Designing a minibinder against a Saccharibacteria NUDIX protein

The binder covers a surface of this NUDIX domain-containing protein from Candidatus Saccharibacteria that is assembled from loops, strands and short stretches of helix. Aromatic rings and a proline lie among charged side chains, and the 72-residue helical binder meets them with its first two helices.

Target sequence: MGYVGSYVWQLSQKVGDKKLLTTTVDVLPVDKAGRVKLIYAKAFDRWSTVGGHVEEGDSYASAALHELREEAGITAHASDLELFATQSGPGRVYHYPDGDTQAFTVVFCLKQWQSEASHTDTEEVATGQRFSLDEALQLNTNDATRQILTAYQRYSETGVVQMIEER

Starting binder: MSEYEELKLKLVKIVEKHINKIVKEAEKYLKENPGATSYEAYIEAAYKLMKQNPEEYKKDLEVIEKLKKELQ

Structure prediction before any mutation:
């Protein structure tokens, strides 16, 4: 689903130029070898986490599960989602032609799942790949994704949920 | 619907049609022009793309040229 017709787009039509505050989720699947699964965002020519906006009728968990199926081909139980970070701040902005939004993000990792499709290529994303954390930190990503990967590294070492402040 | 809202809807539809070619240029414009709005950035990005191949984009370019003029 693209931007036009989405919940965020529908609200932007009603509020004019006022910046909307939105809720998003990101998910980092991690296999037993510690490799992370990332997807390739075609329009931006860069790697990214699985994620998207929380839609009307969703919880954080149901939104995360929807994005996992759509972008990564992963079917999982909500009980397997593990919250490890939040990501927010004035720098967490999405730029649409009819206005900006500022996102407030809950970030999960996922260490086990029921199934995984071998092919999930869409118009927006290419089929995901797995990387060691060190490899992932060297990929062409945006700052938000790099912050999530760094936060996961700290979380895996400390067990402490991370608060990512995006300036 | 006001004229501004109609023009904004036209821009959003044009951008969606060409999103894979426009979005990186709009991001670049915003980085290079910190005071610009996203509305301005997408108009400028669409203009830059379409001027490279005016015949390919003819109808959409006419809309973008009108929007760009109204920014001035």

All structures and binding effects here are computed estimates that would need testing by experiment. Each candidate is made from, and compared with, the template, meaning the best design so far. Substitutions are always in the binder.

What does E16->D + L30->Y + Y39->F do? Binder E16 rests against target V4, L30 against target H95, and Y39 grazes target P97.

Prediction: The calculation disfavors it. Those contacts persist and D16 adds a hydrogen bond to the target's Y3 backbone, but binder Y4 loses its bond to target D17. No single substitution can be blamed.

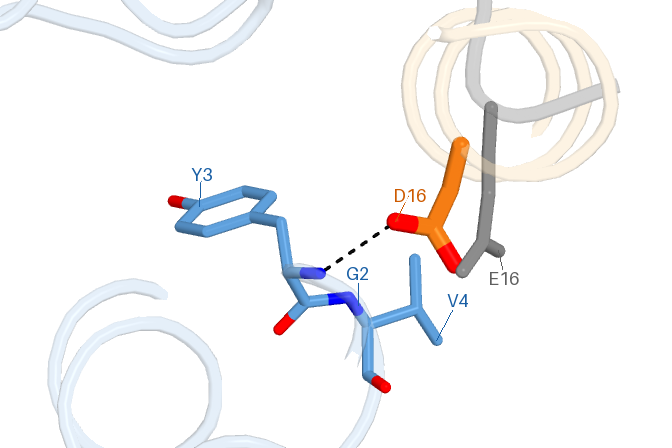
E16->D near target G2, Y3 and V4, with the old side chain gray, the new one orange and the target blue. The close-ups each come from a single predicted structure, whose polar contacts are dashed; the text goes by what most predictions agree on, which may be fewer bonds.

How about E27->D? This first-helix glutamate lies against target F44 and forms a salt bridge with target R46.

Prediction: It is disfavored. D27 holds no steady contact, probably because the shorter acid reaches less easily in this template.

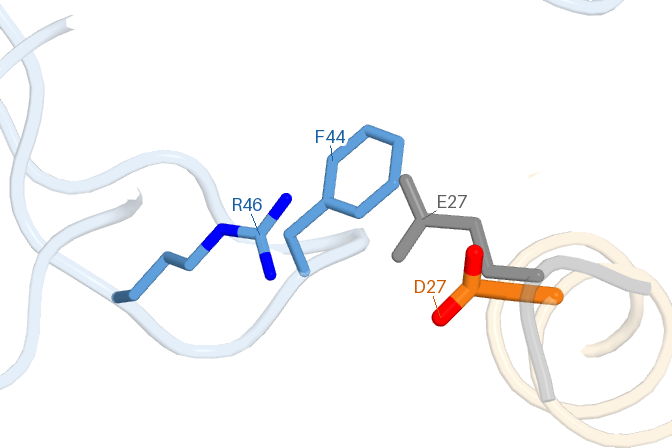
E27->D beside target F44 and R46.

What happens with Y42->H? In the second helix, Y42 touches target H95, Y96 and P97 and hydrogen-bonds to the H95 backbone.

Prediction: The calculation favors it, making it the template. H42 keeps Y96 and P97, while binder S38 trades hydrogen bonds with target H95 and D100 for one to the Y96 backbone. The smaller ring may let the helix settle differently.

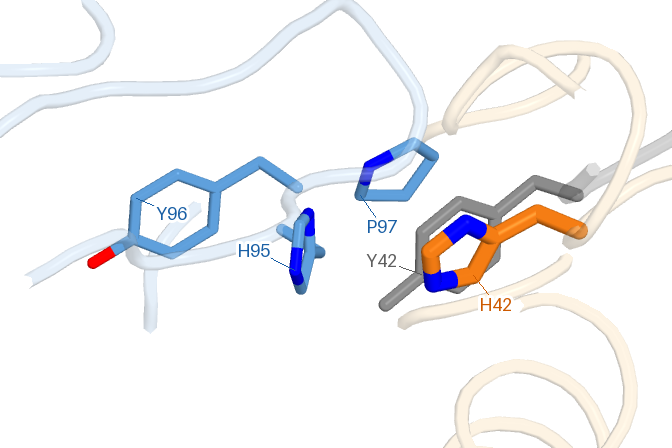
Y42->H with target H95, Y96 and P97.

And E16->D + E27->Y + S38->L? E16 contacts target V4, E27 target F44 and R46, and S38 target H95 and the Y96 backbone.

Prediction: This candidate is strongly disfavored, with no reliable binding arrangement. Losing both a salt-bridging acid and a small hydrogen-bonding side chain could explain it.

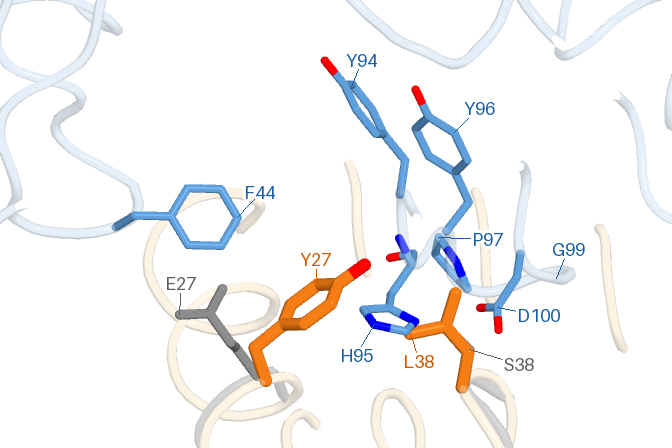
S38->L and E27->Y, laid onto the template's pose, near target F44, H95, Y96 and D100.

What comes of I19->K? I19, in the first helix, only brushes target A43.

Prediction: It is favored and becomes the template. K19 lies along target E123 and makes a salt bridge with E124, so a long, positive side chain appears to suit this acidic loop.

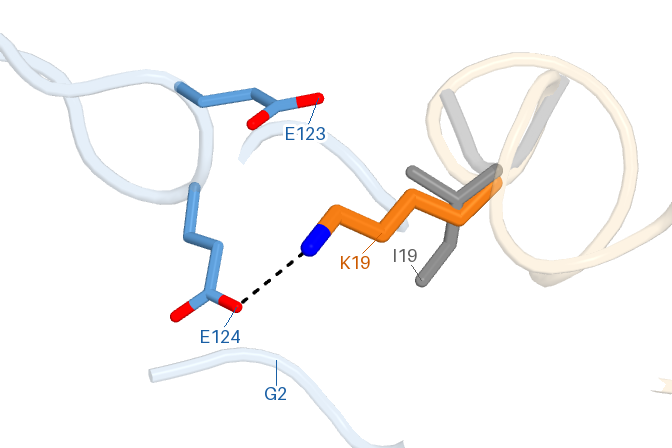
I19->K near target E123 and E124.

What about K19->P, at the lysine that meets target E123 and E124?

Prediction: The calculation strongly disfavors it. P19 touches target A43, the salt bridge disappears, and binder Y4 and K8 let go of target D17. Proline lacks the backbone NH a helix needs, so distortion probably compounds the lost charge.

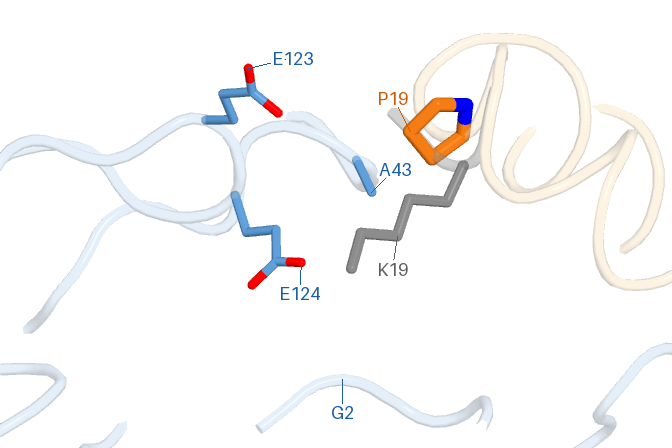
K19->P with target A43, E123 and E124.

How does Y4->H + E16->Y + H42->S fare? Y4 hydrogen-bonds to target D17, E16 meets target V4, and H42 sits against target Y96 and P97.

Prediction: It is heavily disfavored, and no dependable pose emerges. Removing the ring at 42 is one plausible cause among the three changes.

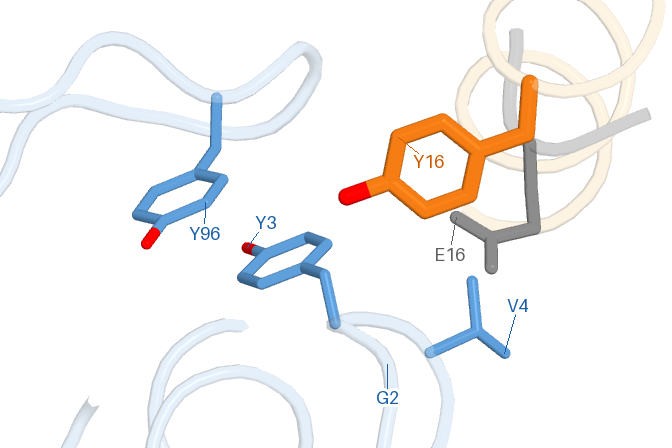
E16->Y near target Y3, V4 and Y96.

What follows from L9->K + E16->D + L49->F? L9 skims target W9 and Q13, E16 touches target V4, and L49 has no lasting target contact.

Prediction: The calculation favors the trio, and all three enter the template. K9 rests against Q13, D16 keeps V4, and F49 stays off the interface. Binder S38 switches back to bonding with target H95 and D100. Lysine may suit the polar glutamine, but its share is not isolated.

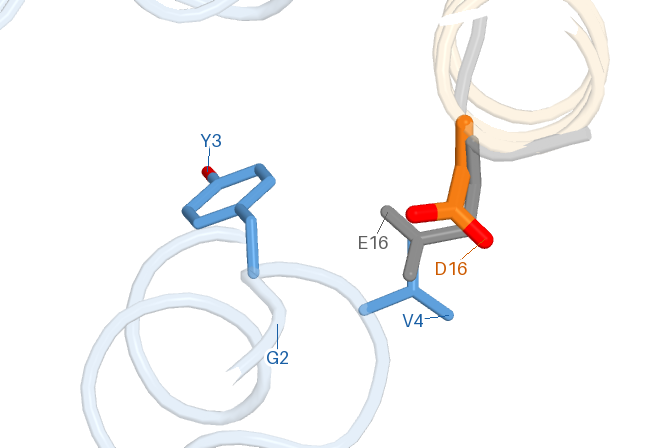
E16->D beside target G2, Y3 and V4.

What of K9->E + K19->M + V23->D? K9 contacts target Q13, K19 pairs with target E124, and V23 nestles against target A43 and F44.

Prediction: This set is strongly disfavored. E9 hardly reaches Q13, M19 touches E123 and E124 without a salt bridge, and D23 only grazes F44 and H95. Likely costs are the missing positive charge and an acid placed at a nonpolar patch.

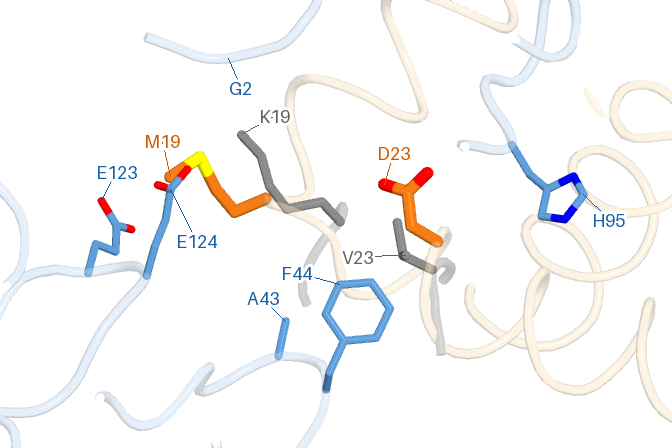
K19->M and V23->D near target A43, F44, E123 and E124.

Does Y39->L matter? Y39 has only a glancing contact with target P97.

Prediction: The calculation is indifferent, and the template stays. L39 is just as peripheral, which suggests that this position contributes little.

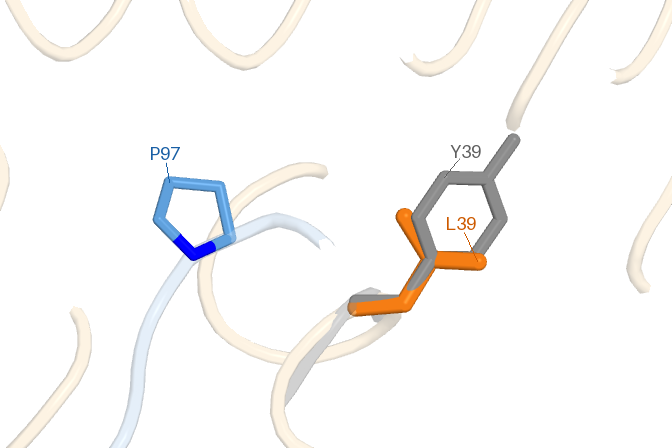
Y39->L near target P97.

What does I64->V do? I64, in the third helix, makes no steady target contact.

Prediction: It is essentially neutral and is not kept. V64 also stays clear of the target.

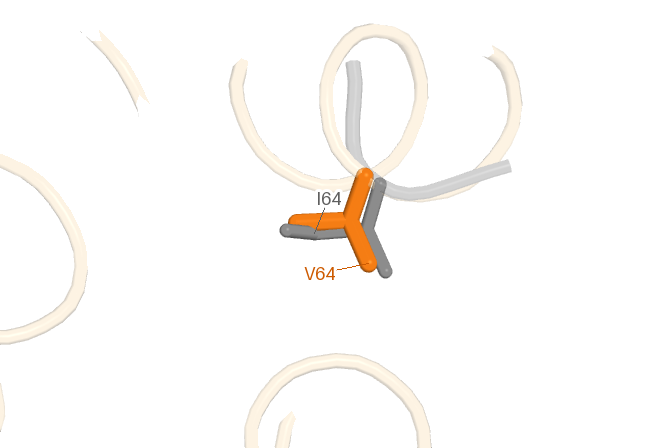
I64->V, with no target residue close enough to draw.

How about V15->A? This first-helix valine leans on target P97.

Prediction: Alone, it is disfavored. A15 still touches P97, but the binder's Y4 and K9 lose target D17 and Q13, despite gains elsewhere. Less nonpolar cover for the proline may cost something in these surroundings.

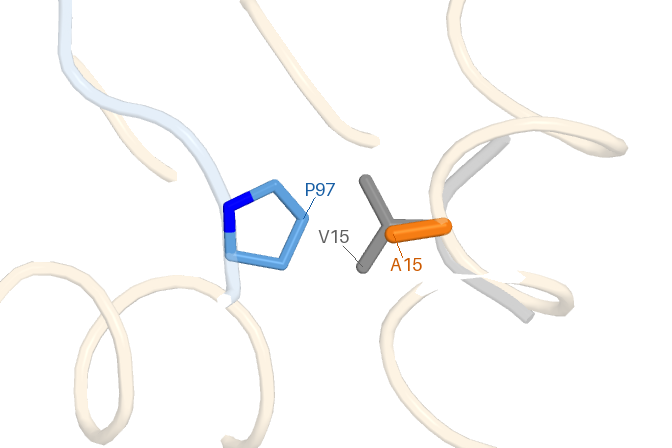
V15->A beside target P97.

What happens with H42->T, where the histidine lies against target Y96 and P97?

Prediction: The calculation strongly disfavors it and finds no convincing pose. Threonine, like serine earlier, offers no flat face, so a ring here seems to anchor the binder.

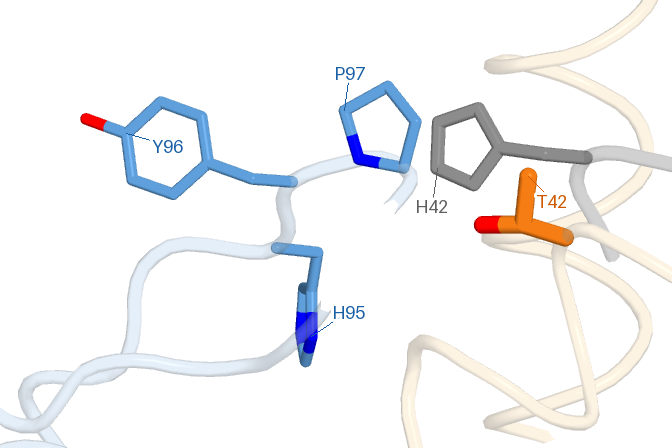
H42->T with target H95, Y96 and P97.

And E27->D + L30->M + H42->Y? E27 engages target F44 and R46, L30 target H95, and H42 target Y96 and P97.

Prediction: It is neither favored nor disfavored, so the template stands. All those contacts survive, and Y42 bonds to the H95 backbone. D27 reaches R46 this time, so the cost of a shorter acid apparently depends on context.

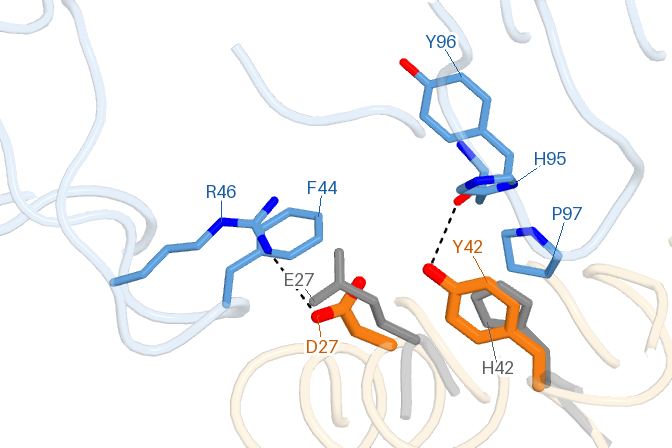
H42->Y and E27->D near target F44, R46, H95, Y96 and P97.

What comes of K13->I? Binder K13 has no persistent contact with the target.

Prediction: The calculation shows little change, and K13 stays. I13 meets target V4, but this added nonpolar contact brings no clear predicted benefit.

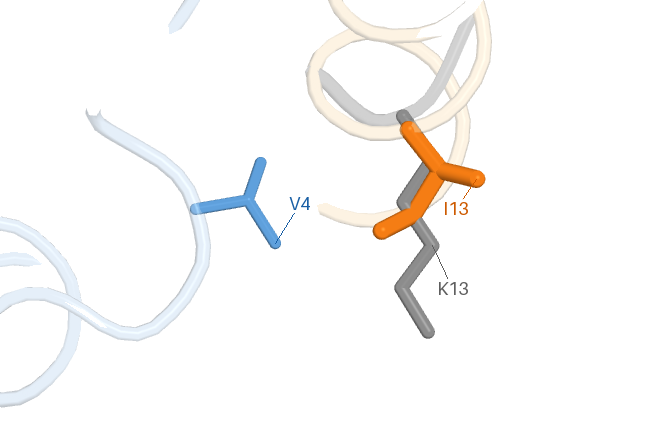
K13->I near target V4.

How does L11->F + V15->A + V23->A fare? L11 and V15 both contact target P97, and V23 contacts target A43 and F44.

Prediction: The combination is favored and becomes the template. F11 only skims P97, A15 keeps it, and A23 keeps F44. Binder K13 gains target V4 and D16 gains target Y3, while Y4 and K8 release target D17. The smaller side chains may let the helix reseat together, since V15->A alone was disfavored.

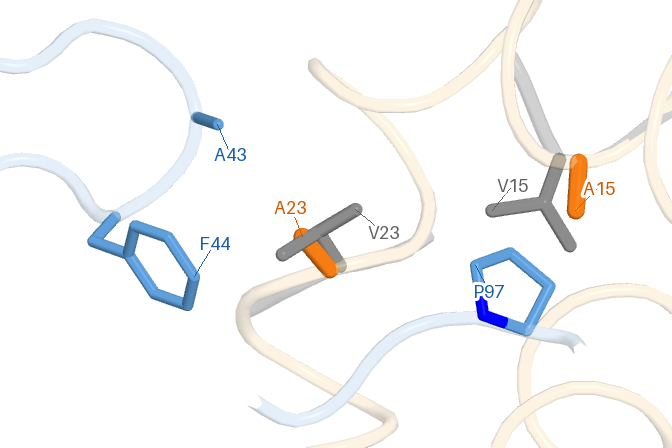
V23->A and V15->A with target A43, F44 and P97.

This last template is the best design overall. The calculation strongly favors it over the start and models its interface with confidence.

Final binder: MSEYEELKKKFVKIADKHKNKIAKEAEKYLKENPGATSYEAHIEAAYKFMKQNPEEYKKDLEVIEKLKKELQ

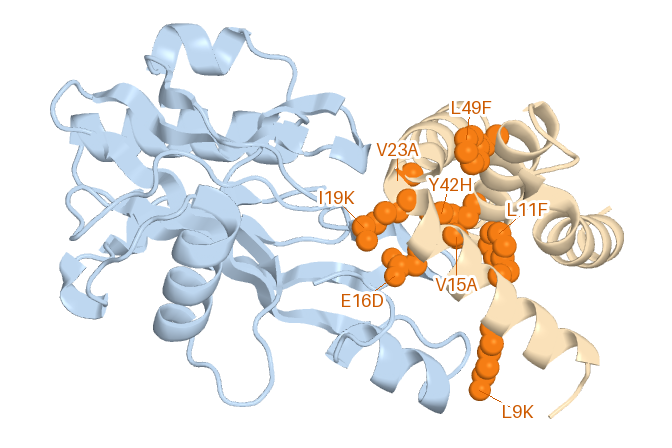
The final complex, with the target pale blue, the binder pale orange and side chains that differ from the start as orange spheres.

For this target, the predictions favor a ring at binder position 42, histidine or tyrosine, against target Y96 and P97, and a lysine at 19 facing target E124. They favor an acid at 27 for target R46, with glutamate the more dependable. The best model also uses nonpolar residues at 12, 15 and 23 against target P97 and F44, with the alanines at 15 and 23 favored only as part of a combination. Binder D16 and N20 hydrogen-bond to the target's backbone, K24 pairs with target D45, and L30 and S38 meet target H95.

The predictions argue against proline at 19 and a small polar residue at 42. Less certainly, because they were tested only in groups, they also argue against an acid at 23 and bulky replacements at 16, 27 and 38.